The site on Immunity protein 22 from Eubacteriales poses a mixed chemical problem. The target's helices present aromatic side chains (Trp60, Trp63, Tyr67, Tyr76), while nearby its acidic Glu16, Glu82 and Asp86 share the surface with basic Lys81 and Arg83. A nanobody has to cover the greasy parts while placing its own charges among neighbors of both signs.

Target sequence: MEEVITISNWFDGPLEGLAYYNGIVCIYERVFDEALDEYIDEYYLTPVTDNEKDEMMSEWREWCNAYSNNDTDSYYKAHLKERAIDRVLINSEFRRTYRKKAKFDGRFEKGFIPVGYYVEWYD

Starting nanobody: QVQLVESGGGLVQAGGSLRLSCTASGYNVRSLDLAWYRQAPGKERELVAAIINRRKKKYADSVKGRFTISRDNTKNTVSLQMDSLKPEDTAVYYCNAILDLFGGLLKREFWGQGTQVTVSS

The structures are computed, and the effect of each substitution is inferred from the modelled interface, not measured. Numbering runs sequentially along each chain, with no antibody scheme. Every substitution is in the nanobody, and each design is built on and compared with the best design so far.

## Design 1: position 101

The first substitution is leucine 101 to lysine in CDR3, where the leucine lies against the target's Arg83. Predicted binding is weaker, so the leucine stays. Lysine puts a positive charge close to that arginine, probably trading a useful nonpolar contact for repulsion.

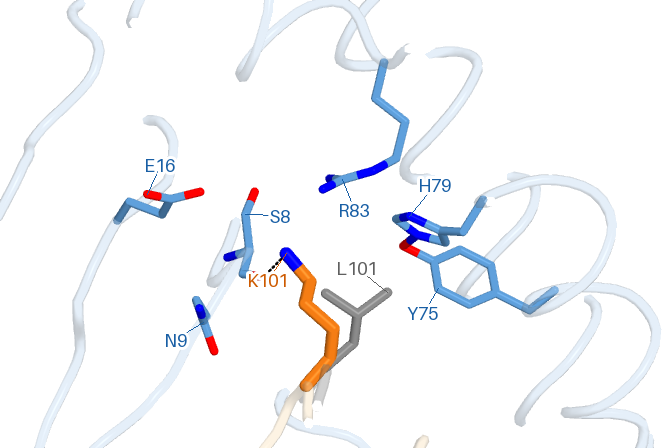
Leucine 101 to lysine near target Arg83, with the old side chain gray, the new one orange and target residues blue. Dashes in these pictures mark polar contacts in a single prediction; the discussion ignores those that don't recur across predictions.

## Design 2: position 28

Asparagine 28 to aspartate changes a CDR1 residue that touches target Ile90. This is expected to hurt and is dropped. The aspartate still reaches Ile90 but sits near the target's Glu82, and the binder's Arg30 loses its salt bridges to target Glu16 and Asp86. Repulsion between acids may be unsettling the loop.

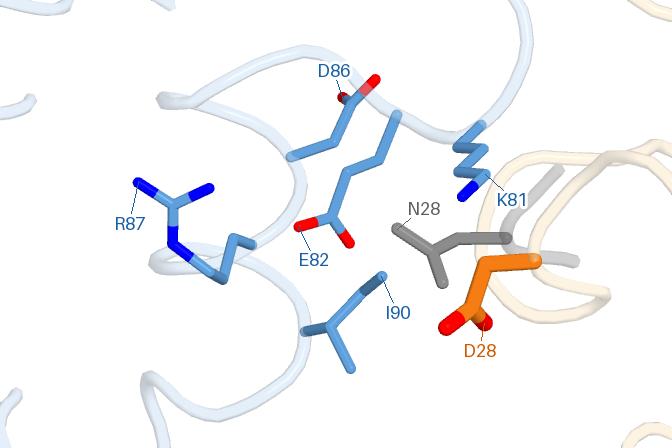
Asparagine 28 to aspartate, with target Glu82, Asp86 and Ile90.

## Design 3: position 100

In CDR3, aspartate 100 to leucine replaces a side chain that only grazes target Asn9. The change is predicted to be neutral and is not kept. Leucine is just as peripheral, which likely explains why removing the charge matters so little.

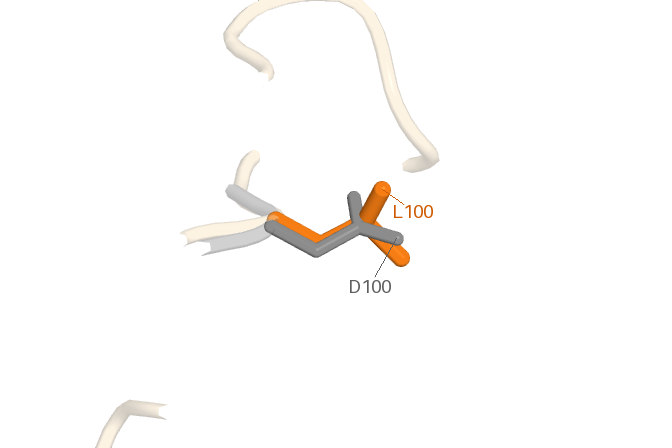
Aspartate 100 to leucine, with no target residue close enough to draw.

## Design 4: position 99

Leucine 99 to phenylalanine enlarges a CDR3 residue resting on target Tyr76. The modelled interface deteriorates, and leucine is retained. The ring meets the same tyrosine and finds no new partner. Its bulk may be awkward here, though the contacts give no clear cause.

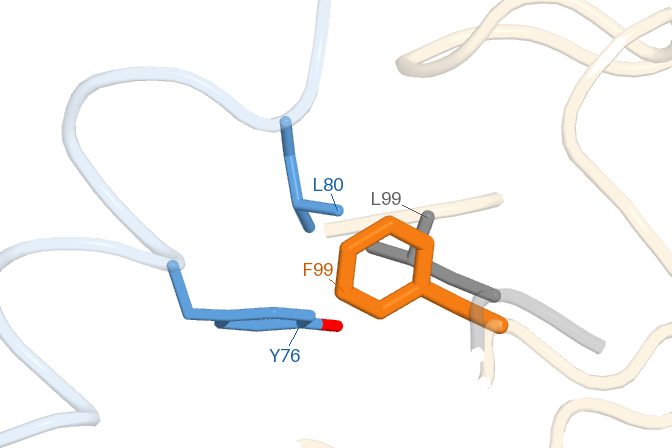
Leucine 99 to phenylalanine beside target Tyr76 and Leu80.

## Design 5: positions 27 and 30

Two CDR1 substitutions come together, tyrosine 27 to tryptophan and arginine 30 to lysine. The tyrosine contacts target Leu80 and Lys81, while the arginine pairs with target Glu16 and Asp86 and touches Leu89 and Ile90.

The predicted effect is negative, and neither is kept. Tryptophan exchanges Lys81 for Tyr76. Lysine hydrogen bonds to the Leu89 backbone but loses the salt bridges. That loss is a plausible cause, although the two substitutions cannot be separated.

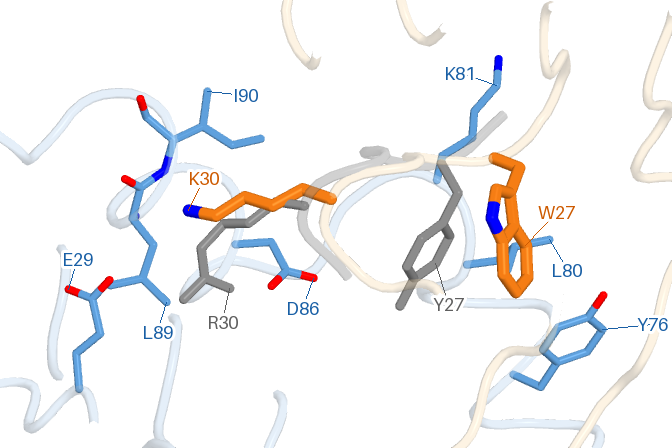
Tyrosine 27 to tryptophan and arginine 30 to lysine, with target Tyr76, Leu80, Asp86 and Leu89.

## Design 6: position 102

Phenylalanine 102 to tryptophan alters a CDR3 ring nestled among the target's Ser8, Trp60, Trp63, Tyr75 and Phe112. Predicted binding hardly changes, so phenylalanine remains. The indole loses Trp60 but hydrogen bonds to the backbone of target Ile7, suggesting that this pocket accepts a larger ring with little net gain.

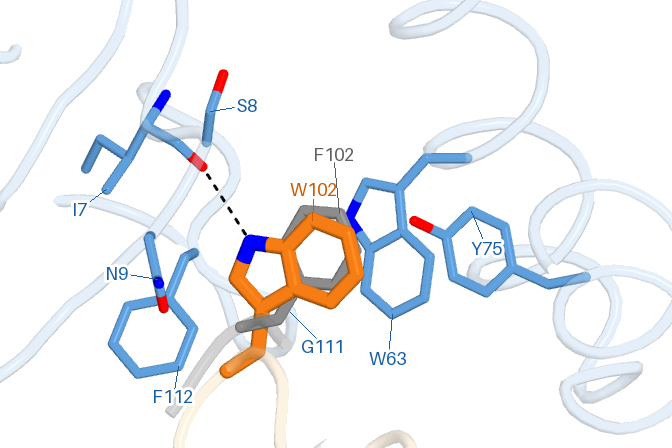
Phenylalanine 102 to tryptophan among target Ile7, Trp63, Tyr75 and Phe112.

## Design 7: position 105

Leucine 105 to alanine trims a CDR3 side chain touching target Trp63, Tyr67, Gly111 and Phe112. The modelled interface is about as good as before, and the change is not adopted. Alanine keeps Trp63 and Tyr67, while the binder's Leu106 now also reaches Trp63, perhaps making up for the missing bulk.

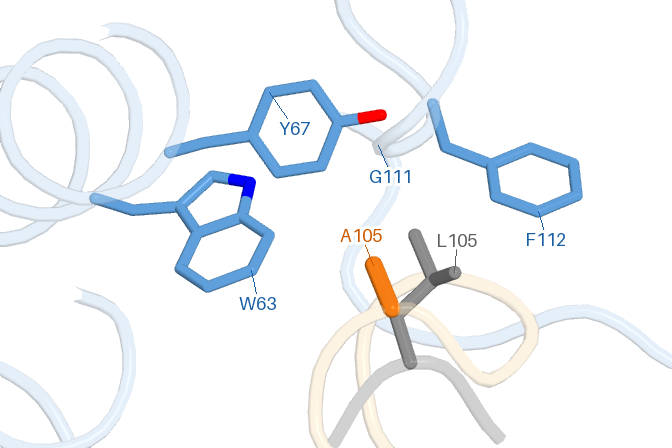
Leucine 105 to alanine, with target Trp63, Tyr67, Gly111 and Phe112.

## Design 8: positions 27 and 102

This design combines tyrosine 27 to glutamate with phenylalanine 102 to proline. The tyrosine lies on target Leu80 and Lys81, and the phenylalanine occupies the aromatic pocket by target Trp60 and Trp63.

Predicted binding is far weaker, and both are discarded. The nanobody cannot be placed reliably, so there are no new contacts to interpret. Losing aromatic rings in two loops, adding an acid and constraining the CDR3 backbone could all contribute.

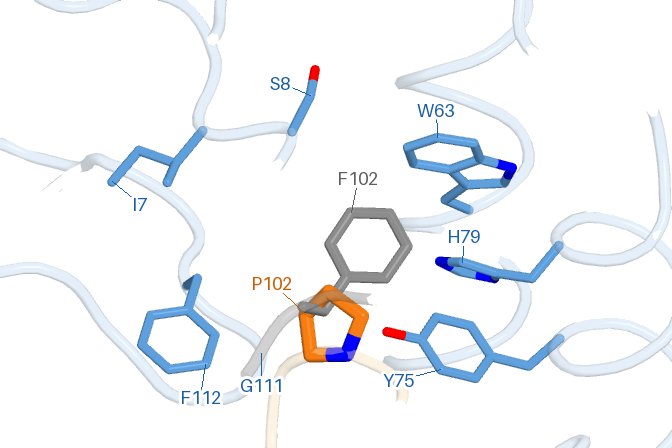
Phenylalanine 102 to proline, with target Trp63, Tyr75 and Phe112.

## Design 9: positions 102 and 106

Phenylalanine 102 to histidine is paired with leucine 106 to methionine, changing the pocket residue and a CDR3 contact with target Tyr76. Together they are predicted to be neutral, and neither carries forward. Histidine touches target Trp60 and Trp63 and hydrogen bonds to Tyr75, while methionine spans target Thr72 and Tyr76. These additions may offset the lost contacts with target Ser8 and Phe112.

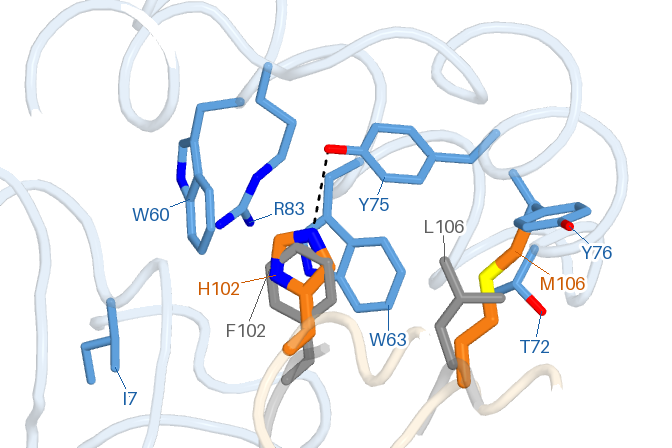
Phenylalanine 102 to histidine and leucine 106 to methionine, with target Trp60, Trp63, Thr72, Tyr75 and Tyr76.

## Design 10: position 28

Asparagine 28 to isoleucine makes the residue beside target Ile90 nonpolar. There is no appreciable predicted effect, and asparagine stays. Isoleucine settles against target Glu82 and Asp86, with a backbone hydrogen bond to Lys81. This suggests that aspartate's problem is its charge.

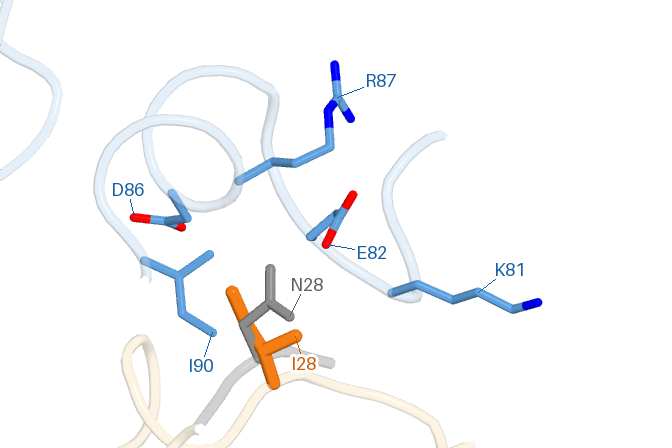
Asparagine 28 to isoleucine near target Lys81, Glu82 and Asp86.

## Design 11: position 108

Arginine 108 to lysine swaps a CDR3 residue that forms a salt bridge with target Asp73 and leans on Tyr76. Predicted binding stays level, so the substitution is set aside. Lysine reproduces both interactions, and the guanidinium group seems to offer nothing special here.

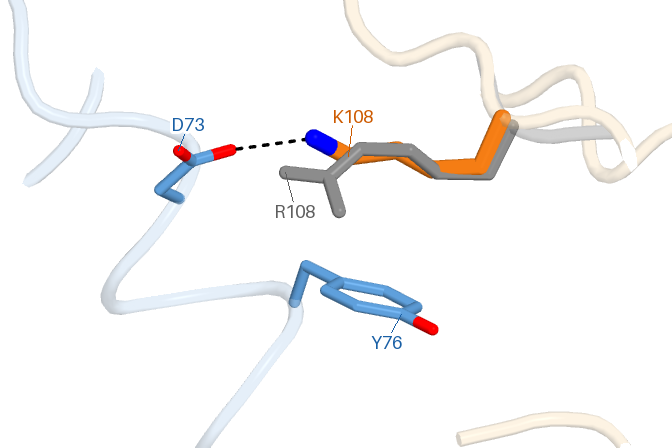
Arginine 108 to lysine beside target Asp73 and Tyr76.

## Design 12: positions 102 and 103

Here phenylalanine 102 to methionine accompanies glycine 103 to tyrosine. The phenylalanine fills the aromatic pocket, while the glycine only skims target Trp10 and Phe112.

The pair is predicted to be deleterious and is dropped. Methionine retains target Trp60, Trp63 and Tyr75, and tyrosine hydrogen bonds to the target backbone from Ile7 to Asn9. However, the binder's Arg30 loses its salt bridge to target Asp86, and some CDR2 packing disappears. A crowded CDR3 may shift the other loops, but neither substitution can be blamed alone.

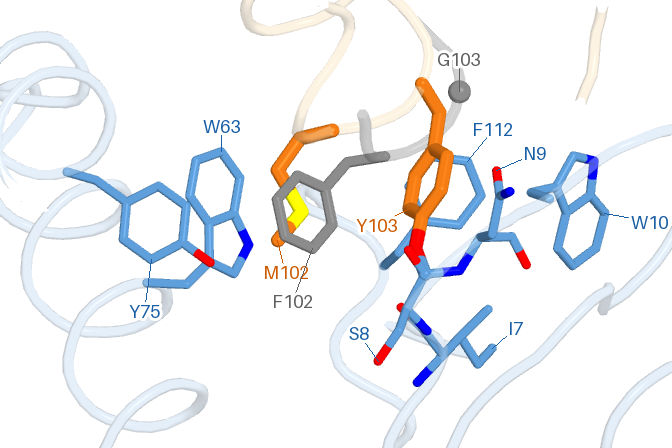
Phenylalanine 102 to methionine and glycine 103 to tyrosine, with target Ile7, Ser8, Asn9, Trp63 and Tyr75.

## Design 13: positions 55 and 102

Arginine 55 to histidine in CDR2 comes with phenylalanine 102 to tyrosine. The arginine lies on target Phe32 and Tyr39 and pairs with Glu34, and the phenylalanine sits in the aromatic pocket.

The modelled interface improves, making this the best design so far. Histidine keeps Phe32 and Tyr39 without the salt bridge, and tyrosine contacts target Trp60 and Trp63. Elsewhere, binder Arg54 gains a hydrogen bond to target Asn9, while binder Arg30 and Ser31 lose their bonds to target Asp86. These mixed changes do not explain the gain, and the credit belongs to the pair.

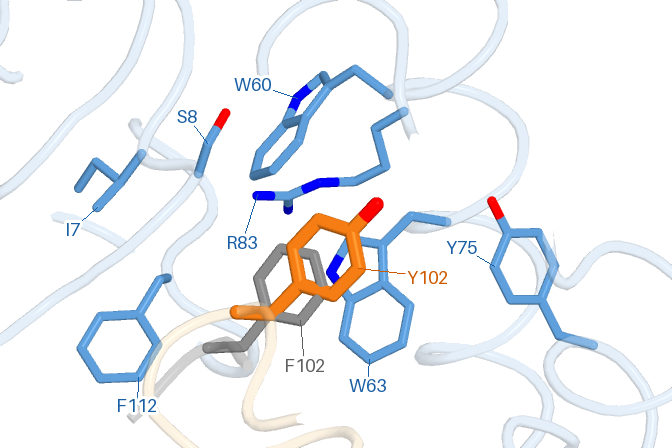
Phenylalanine 102 to tyrosine among target Trp60, Trp63 and Tyr75.

## Design 14: position 31

With His55 and Tyr102 in place, serine 31 to asparagine lengthens a CDR1 residue that now only brushes target Glu82 and Asp86. The predicted effect is negative, so serine remains. Asparagine hydrogen bonds to Asp86, but binder Arg54 loses its bonds to target Asp86 and Asn9. The larger side chain may compete with its neighbors around that acid.

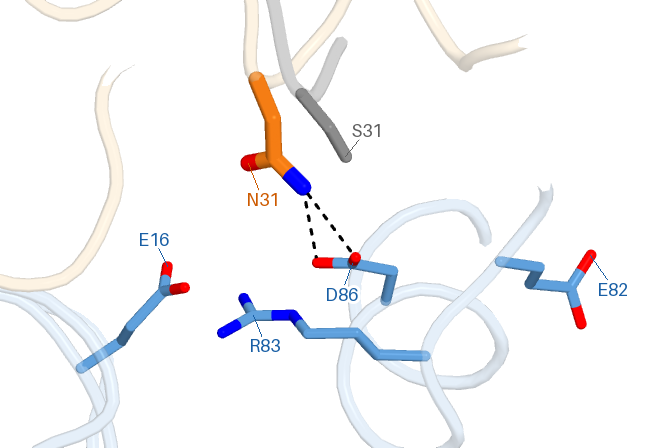
Serine 31 to asparagine near target Glu82, Arg83 and Asp86.

## Design 15: position 54

Arginine 54 to isoleucine replaces a CDR2 residue that hydrogen bonds to target Asn9 and forms salt bridges with Glu16 and Asp86, while lying close to the target's Arg83.

Predicted binding is stronger, and this becomes the best design so far. Isoleucine rests against Asn9 and Glu16, and binder Arg30 and Ser31 recover their bonds to Asp86. Removing the charge probably relieves repulsion from Arg83 and frees Asp86 for CDR1.

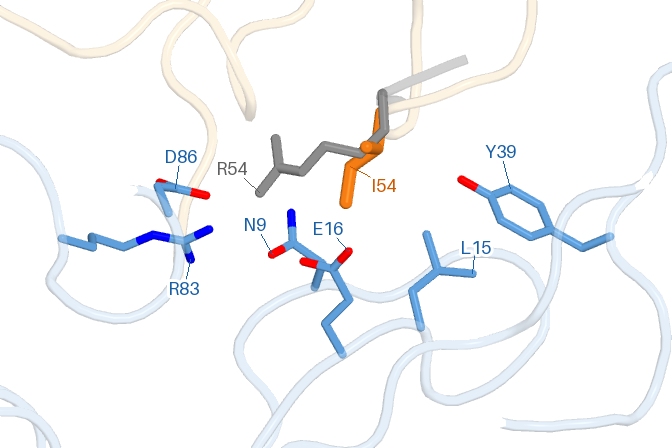
Arginine 54 to isoleucine, with target Asn9, Glu16, Arg83 and Asp86.

## Design 16: position 28

Asparagine 28 to threonine changes a residue that now hydrogen bonds to target Glu82 and touches Ile90. It is expected neither to help nor to hurt, and is not kept. Like isoleucine, threonine contacts target Glu82 and Asp86 and makes a backbone hydrogen bond with Lys81. Several uncharged residues appear to serve here.

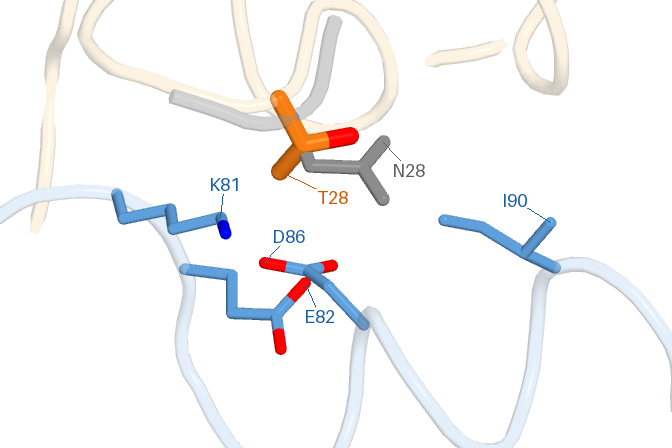
Asparagine 28 to threonine beside target Lys81, Glu82 and Asp86.

## Design 17: position 31

Serine 31 to asparagine is tried with Ile54 present, where the serine hydrogen bonds to target Arg83 and Asp86. The modelled interface deteriorates, and serine stays. Asparagine keeps only the bond to Asp86, and binder Arg30 loses its salt bridge to that residue. In both backgrounds, then, asparagine seems to displace a neighboring arginine from this acid.

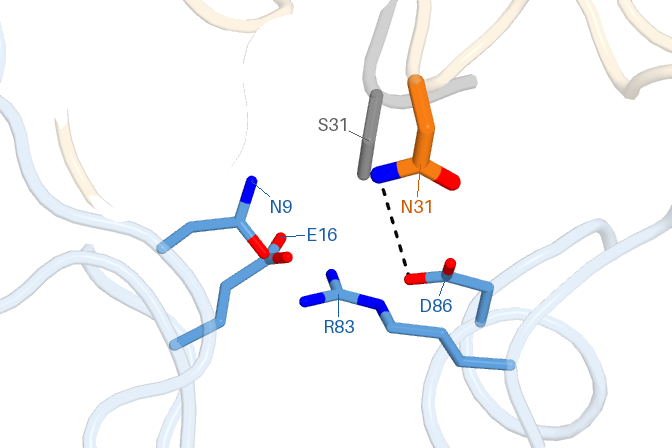
Serine 31 to asparagine, with target Glu16, Arg83 and Asp86.

## Design 18: position 108

Arginine 108 to methionine removes the charge from the residue pairing with target Asp73 and lying on Tyr76. This is expected to help, and it is carried forward. Methionine moves onto target Leu80, and binder Tyr102 picks up Tyr76. Since lysine preserves the salt bridge without predicted benefit, nonpolar packing is plausibly worth more here than an ion pair that must compete with water.

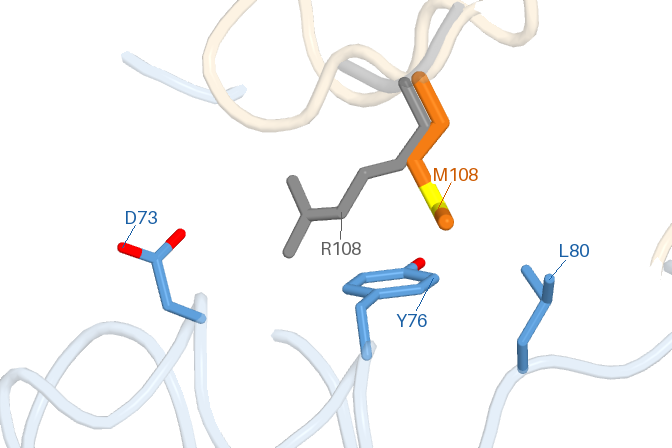
Arginine 108 to methionine, with target Asp73, Tyr76 and Leu80.

## The final design and what the target favors

Design 18 is the best overall, carrying arginine 54 to isoleucine, arginine 55 to histidine, phenylalanine 102 to tyrosine and arginine 108 to methionine. Its interface is modelled with confidence, and its predicted binding is far stronger than the starting nanobody's.

Final sequence: QVQLVESGGGLVQAGGSLRLSCTASGYNVRSLDLAWYRQAPGKERELVAAIINIHKKKYADSVKGRFTISRDNTKNTVSLQMDSLKPEDTAVYYCNAILDLYGGLLKMEFWGQGTQVTVSS

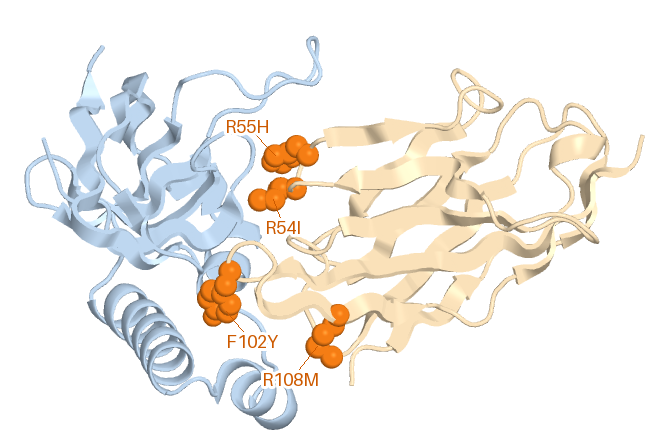
The final complex, with the target pale blue, the binder pale orange and side chains that differ from the start as orange spheres.

The predictions favor a largely uncharged CDR3 contact surface. Binder position 102 suits an aromatic ring against target Trp60 and Trp63, while Leu99, Leu106 and Met108 cover the target's Tyr76 and Leu80. Leucine suits position 101 beside target Arg83, and position 105 tolerates a smaller residue.

In CDR1, the favored arrangement has Tyr27 on target Leu80 and Lys81, an uncharged residue at 28, a small serine at 31, and Arg30 pairing with target Glu16 and Asp86. In CDR2, it has nonpolar Ile54 by target Asn9 and Glu16, and His55 on target Phe32 and Tyr39. The evidence for positions 27, 30 and 55 comes only from paired substitutions.

The predictions argue against positive charge at 54 or 101 near target Arg83, an acid at 28 near target Glu82, and extra bulk at 31 or 99. A salt bridge is worth judging by its surroundings, because on this target an uncharged side chain can be predicted to do better.